Fitting a nanobody to a YdhG-like protein

How can one binder satisfy a surface that mixes aromatic rings, a methionine, basic side chains and exposed backbone? Nonpolar groups gain from being covered, while polar groups need new partners for any water they lose. This is the problem posed by a site on a YdhG-like domain-containing protein from the Terrabacteria group.

Target sequence: MLESTIIEEYILAQTKDIQPRLTSVYHTIKAVMPDAAEKISYQMPTFWQHRNLIHFAAFKNHIGLYPGGTATTVFADQLTGYKTGKGSIQLPNDAPLPLALITDIARWCLAHNTQA

Starting nanobody: EVQLVESGGGLVQPGGSLRLSCAASGFTFSDYAMSWVRQAPGKGLEWVATIMEDGDDKYYVDSVKGRFTISRDNAKKSLYLQMNSLRAEDTAVYYCARFDFERSGGDVESAFPHRGQGTLVTVSS

Folding the sequences together gives this model.
Amino acid sequence: MLESTIIEEYILAQTKDIQPRLTSVYHTIKAVMPDAAEKISYQMPTFWQHRNLIHFAAFKNHIGLYPGGTATTVFADQLTGYKTGKGSIQLPNDAPLPLALITDIARWCLAHNTQA
Amino acid sequence: EVQLVESGGGLVQPGGSLRLSCAASGFTFSDYAMSWVRQAPGKGLEWVATIMEDGDDKYYVDSVKGRFTISRDNAKKSLYLQMNSLRAEDTAVYYCARFDFERSGGDVESAFPHRGQGTLVTVSS
Repeated sequence: MLESTIIEEYILAQTKDIQPRLTSVYHTIKAVMPDAAEKISYQMPTFWQHRNLIHFAAFKNHIGLYPGGTATTVFADQLTGYKTGKGSIQLPNDAPLPLALITDIARWCLAHNTQA
Repeated sequence: EVQLVESGGGLVQPGGSLRLSCAASGFTFSDYAMSWVRQAPGKGLEWVATIMEDGDDKYYVDSVKGRFTISRDNAKKSLYLQMNSLRAEDTAVYYCARFDFERSGGDVESAFPHRGQGTLVTVSS
């Protein structure tokens, strides 16, 4: 509770106005996967269990969420309102966070954490 | 079929500059984050930098921050690396690579299966 994690340190290094949004994303994913390791991969906050499960990162006008291309395919119908790439989702800073969708995507990433 | 062709490598003295280029084809370039990775002589592959699809969001390994700048031109399907203040330890074959979020947790070789043939950068007195 009193110890800061490497992801919490990342959040504290961002501008103060985005920190509450980043904290909300972080806590939402952590609640789904409390046993996943937290690390920075490729300079992105990352949840890891046997492999990187999901990343997120702060940008000027959005938070990037990176569950991978299989997840974005599975959730495509729920992502039609968001700008997406292969494996990436942009969560605009000027719109409410879709915390329920983030939860569902994180649950999917954790449940499908089987090695090929 | 994914094709990535790197160019711009050469021999340069410490403190010098080079600009690497990569021409991409066989996929929708603007849909993918792109990376530079490098392999020093006798070493494994090392991640250097990544740029997101829109060209604004950039990440660098700590050893090159402030010296290297990654950029892209989606209209030209091209990726670039401006390398300034070069050091002997930057000597490596540099590869243009497509970034795959699903493979990002493995070793760098497994994480970047789509790479070009590379371009050699030698930094020597």

Numbering is sequential along each chain and follows no antibody scheme. However plausible, the structures and binding effects here are computed, not measured. Each candidate is compared with the baseline, the best design so far.

Binder D54, in CDR2, only grazes target K83 and Q90. What follows from D to Y at position 54?

Result: Predicted binding is improved, and Y54 enters the baseline. It lies against target K83 and T84 and hydrogen-bonds to the T84 backbone, while binder D56 gains a salt bridge to target K83 and a hydrogen bond to Q90. The larger side chain probably reaches surface that aspartate leaves uncovered.

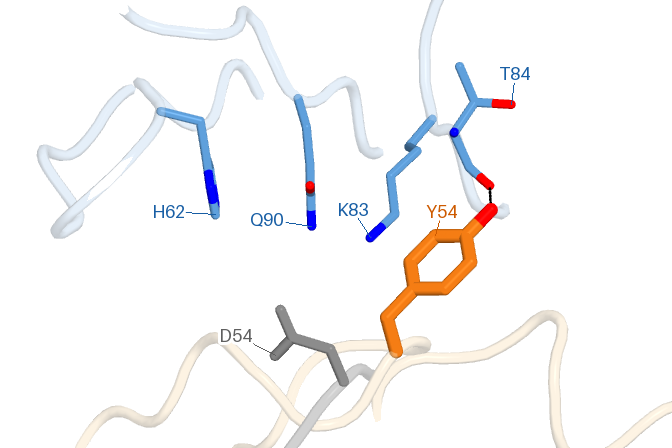
D to Y at position 54, old side chain gray and new orange, with target H62, K83, T84 and Q90 in blue. In every panel, a dashed line is a polar contact in that particular model; the text counts only contacts that most of the models share.

In CDR3, binder S104 hydrogen-bonds to target H55 and, through its backbone, to Y42 and N52. What does S to D at position 104 do?

Result: Predicted binding is essentially unchanged, so serine stays. Aspartate bonds to target Y42 and N52 but not H55, apparently an even trade.

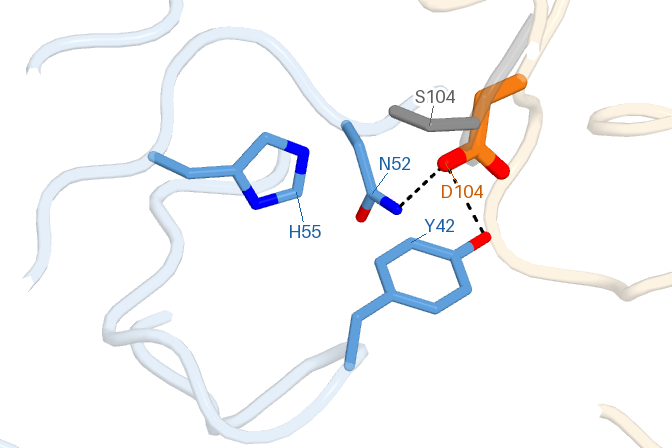
S to D at position 104, with target Y42, N52 and H55.

Binder G105 hardly reaches target W48 and N52. How does G to D at position 105 fare?

Result: The swap leaves predicted binding about level and is not kept. Aspartate meets target R51 and N52, but binder D56 loses its salt bridge. The added contact seems to bring no net benefit.

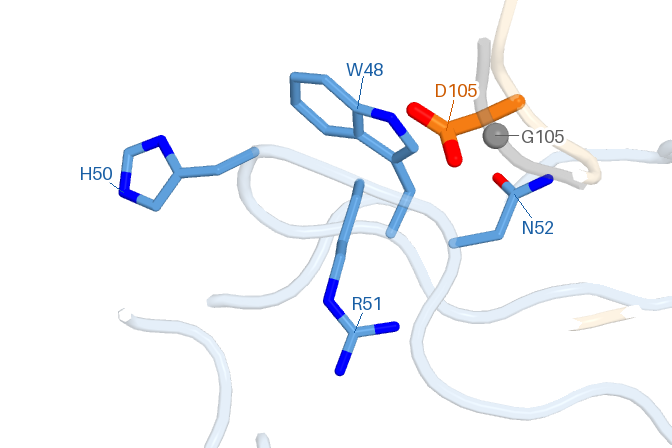
G to D at position 105, with target W48, H50, R51 and N52.

Binder Y54 and D56 engage target K83, T84 and Q90, while binder E102 hydrogen-bonds to target T70 and the backbone of G69 and T70. What comes of Y to F at position 54, D to N at position 56 and E to P at position 102?

Result: Predicted binding is greatly reduced. Binder F54 lacks the hydroxyl that bonded to target T84, and binder N56 finds no lasting partner. Proline touches target N52, L53, P67 and G68 but replaces none of glutamate's hydrogen bonds. The polar losses probably matter, though their shares cannot be separated.

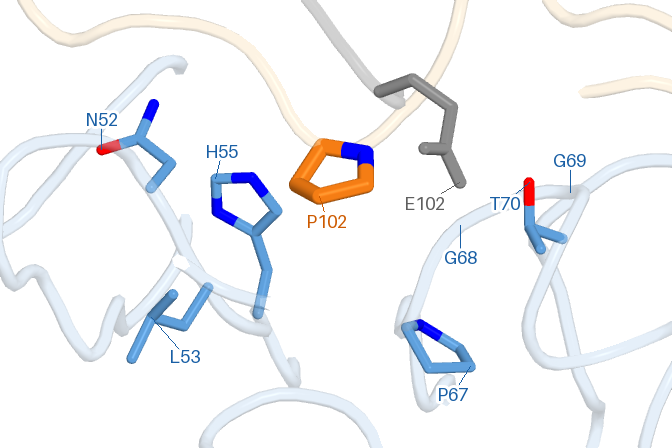
E to P at position 102, with target N52, P67, G68, G69 and T70.

Binder Y54 covers target K83 and T84, and binder S104 and F112 both rest on target Y42. What about Y to H at position 54, S to R at position 104 and F to T at position 112?

Result: This candidate has reduced predicted binding. Histidine retains only target K83, threonine makes no stable contact, and arginine sits near target R51. Charge repulsion and lost packing may outweigh new backbone bonds from binder G106 and D107 to target Y42.

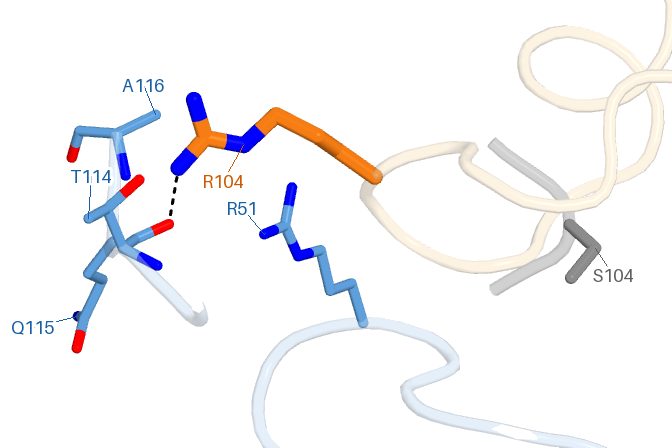
S to R at position 104, the old binder overlaid on the new pose, with target R51, T114, Q115 and A116.

Binder Y54 bonds to target T84, binder D57 contacts target F59 and H62, and binder E102 holds target G69 and T70. What happens with Y to Q at position 54, D to M at position 57 and E to W at position 102?

Result: Predicted binding is sharply reduced. The complex cannot be modelled reliably, so there are no new contacts to explain the loss. Replacing two hydrogen-bonding carboxylates with larger, mostly nonpolar groups is one possible cause.

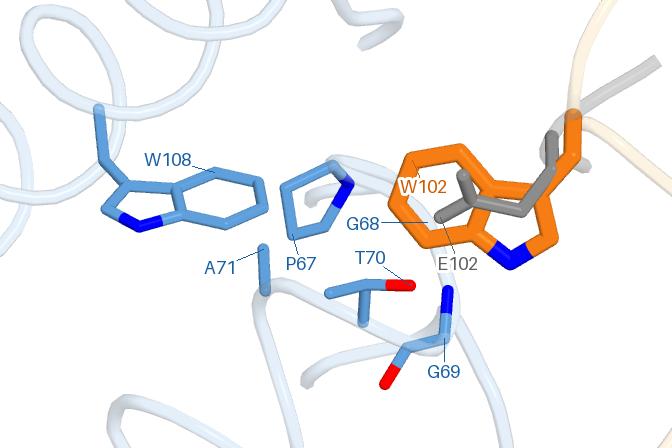
E to W at position 102, with target P67 through A71 and W108.

Binder M52 touches target Y66, binder Y54 lies on target K83 and T84, and binder G105 skims target W48 and N52. How do M to L at position 52, Y to D at position 54 and G to Y at position 105 combine?

Result: Together they greatly reduce predicted binding. Leucine meets target F59 and the new tyrosine meets R51. Binder D54 forms a salt bridge with target K83, while binder D56 loses both its partners. Undoing the earlier gain at 54 probably contributes.

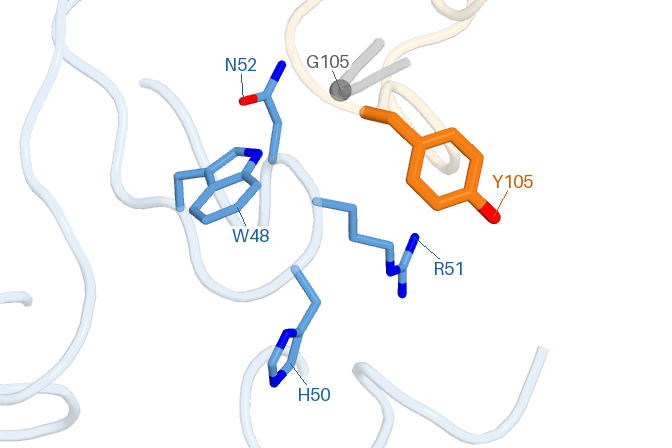
G to Y at position 105, with target W48, H50, R51 and N52.

In CDR1, binder Y32 leans on target K86. What is the effect of Y to V at position 32?

Result: Predicted binding is about the same, and tyrosine remains. Valine has no consistent contact with the target, suggesting that this packing is worth little.

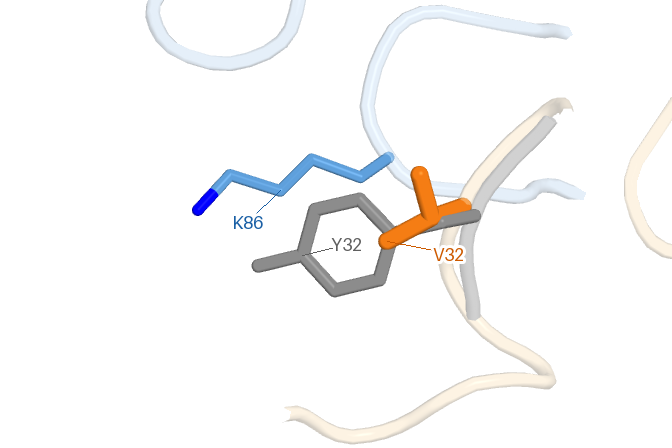
Y to V at position 32, with target K86.

Binder M52 touches target Y66, binder E53 bonds to target K86 and S88, and binder F101 sits among target M44, H55, Y66 and G87. What follows from M to F at position 52, E to T at position 53 and F to N at position 101?

Result: The baseline stands, with predicted binding roughly unchanged. Threonine loses glutamate's hydrogen bonds, but the new phenylalanine covers target Y66 and S88, and asparagine bonds to target N52 and H55. Gains may be offsetting losses.

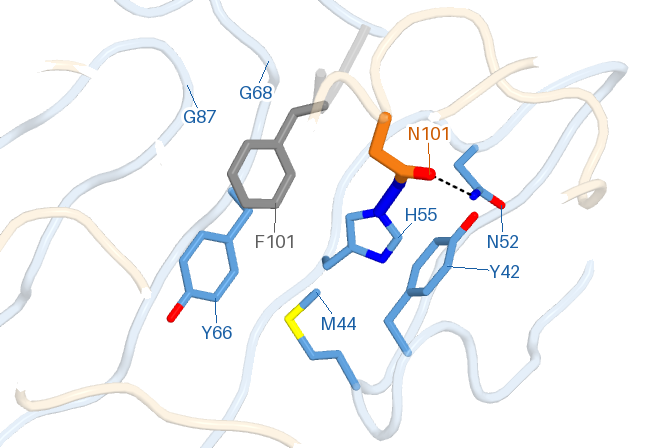
F to N at position 101, with target M44, N52, H55, Y66 and G87.

Binder E53 bonds to target K86 and S88, binder Y54 to target T84, and binder S104 to target Y42, N52 and H55. What do E to D at position 53, Y to F at position 54 and S to T at position 104 bring?

Result: Predicted binding is reduced. Threonine still bonds to target N52 and H55, and aspartate to S88, but the bonds to the target backbone at K86 and T84 disappear. A shorter acid and a missing hydroxyl could account for this, although neither is tested alone.

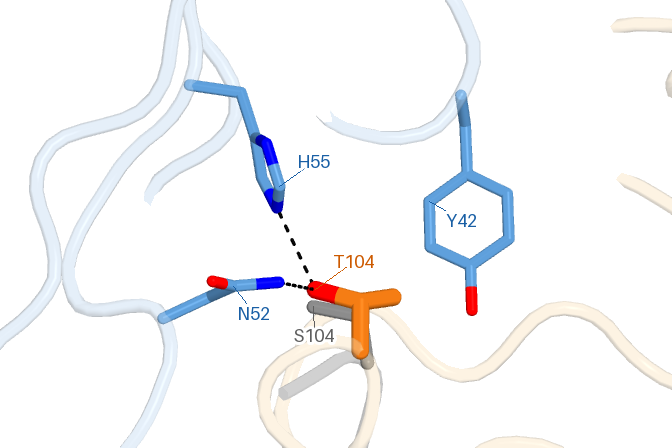
S to T at position 104, with target Y42, N52 and H55.

Binder Y32 and F99 rest on target K86 and Y42 respectively, and binder E102 bonds to target G69 and T70. What about Y to N at position 32, F to I at position 99 and E to K at position 102?

Result: There is a large reduction in predicted binding. Asparagine scarcely reaches target K86, isoleucine keeps Y42, and lysine touches only G68. Lysine cannot accept hydrogen bonds from backbone NH groups as a carboxylate can, making it the likeliest cause among the three.

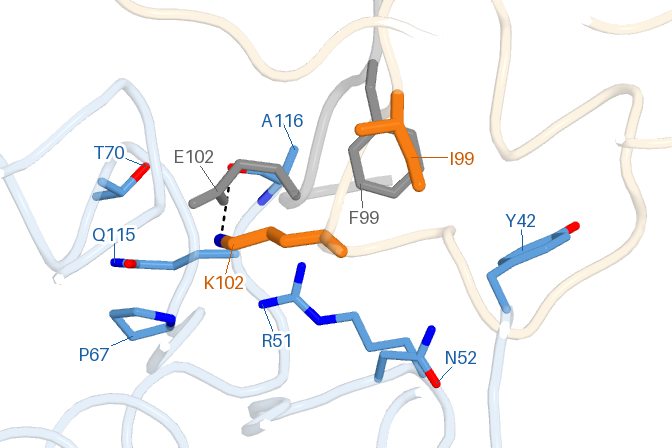
E to K at position 102 and F to I at position 99, with target Y42, R51, N52, P67 and T70.

Binder Y59 spreads over target Q43, M44, A57, F59 and Y66, hydrogen-bonding to the last. How does Y to I at position 59 fare?

Result: Predicted binding is improved, and I59 joins the baseline. Isoleucine contacts just M44 and F59 on the target, and binder D56 loses its salt bridge. The contacts alone do not explain the gain, but a compact aliphatic group may fit this nonpolar patch more comfortably.

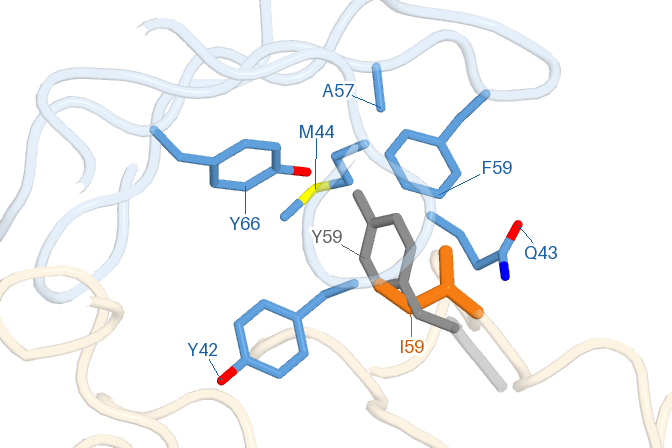
Y to I at position 59, with target Q43, M44, A57, F59 and Y66.

Binder Y54 holds target K83 and T84, binder I59 meets target M44 and F59, and binder S104 bonds to target N52 and H55. What comes of Y to D at position 54, I to Y at position 59 and S to P at position 104?

Result: Predicted binding is strongly reduced. Aspartate has no settled partner, tyrosine contacts target A58 and F59, and proline only brushes target R51. The cost probably combines two reversed gains with proline's lack of a hydroxyl or backbone NH.

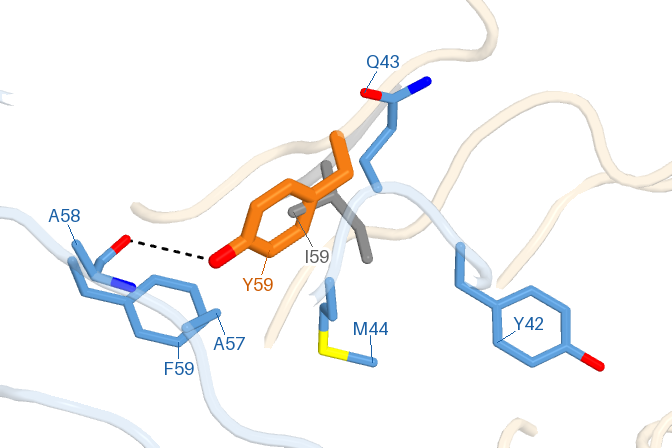
I to Y at position 59, with target M44, A57, A58 and F59.

Binder E102 bonds to target G69 and T70, binder S104 bonds to target N52 and H55, and binder G105 grazes target W48 and N52. What happens with E to D at position 102, S to D at position 104 and G to R at position 105?

Result: All three swaps enter the baseline, as predicted binding is improved. Binder D102 preserves the bonds to target G69 and T70, and its backbone bonds to target R51. Binder D104 bonds to target Y42 and N52. Binder R105 lies against target R51, despite their like charges, and its backbone bonds to target W48. Since D104 alone made little difference earlier, the gain may come from its neighbours or the combination.

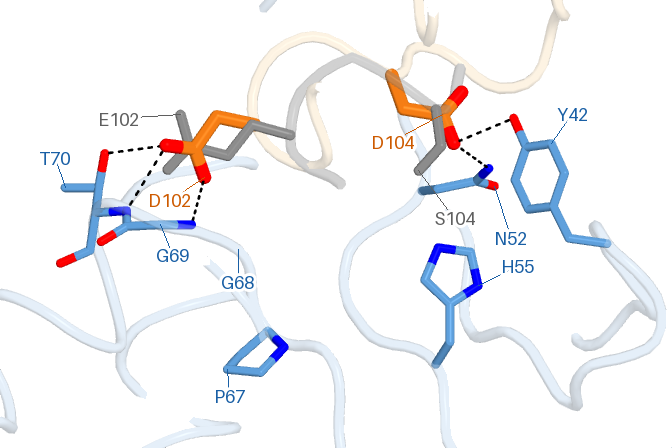
E to D at position 102 and S to D at position 104, with target Y42, N52, G68, G69 and T70.

Binder Y54 lies along target K83 and T84 and bonds to the T84 backbone. What does Y to Q at position 54 do alone?

Result: Predicted binding is reduced, so tyrosine stays. Glutamine keeps the hydrogen bond but loses the packing, and binder D56 loses its salt bridge. That bridge has vanished before without harm, which points to the ring's packing as the likelier cause.

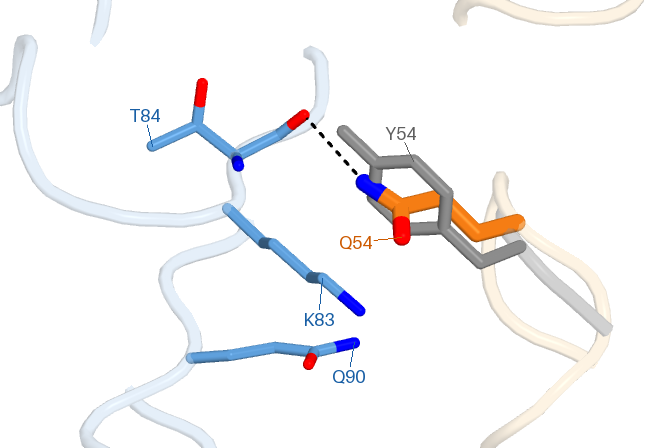
Y to Q at position 54, with target K83, T84 and Q90.

The best design carries Y54, I59, D102, D104 and R105. Its predicted binding is greatly improved over the start, and its interface is modelled with confidence.

Final sequence: EVQLVESGGGLVQPGGSLRLSCAASGFTFSDYAMSWVRQAPGKGLEWVATIMEYGDDKIYVDSVKGRFTISRDNAKKSLYLQMNSLRAEDTAVYYCARFDFDRDRGDVESAFPHRGQGTLVTVSS

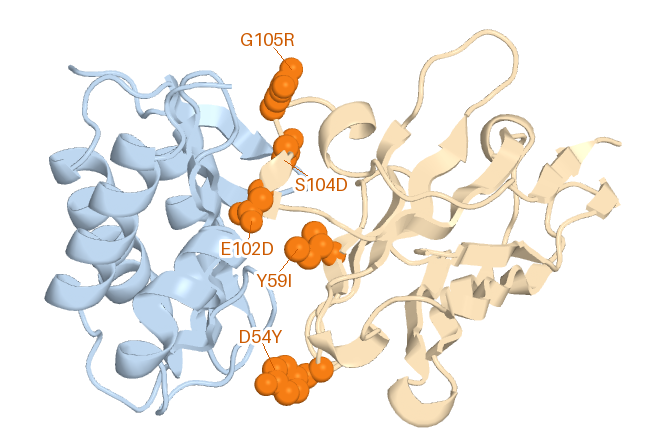
The final complex, target pale blue and binder pale orange, with side chains that differ from the start as orange spheres.

In CDR2, the predictions favor tyrosine at binder position 54, offering both a ring for target K83 and T84 and a hydroxyl for the T84 backbone. They prefer isoleucine to tyrosine at binder 59, against target M44 and F59. Single swaps support both choices.

In CDR3, they favor a carboxylate at binder 102 for target G69 and T70, and serine or aspartate at binder 104 for target Y42 and N52. Binder R105 is supported only alongside D102 and D104. Binder W47, F99 and F112 surround target Y42 with aromatic rings, though their separate worth is untested. Binder 32 tolerates valine, and 52, 53 and 101 tolerate one joint change.

The predictions argue against giving up tyrosine at binder 54. On the less direct evidence of combined swaps, they also disfavor proline or arginine at 104, and proline, tryptophan or lysine in place of the acid at 102.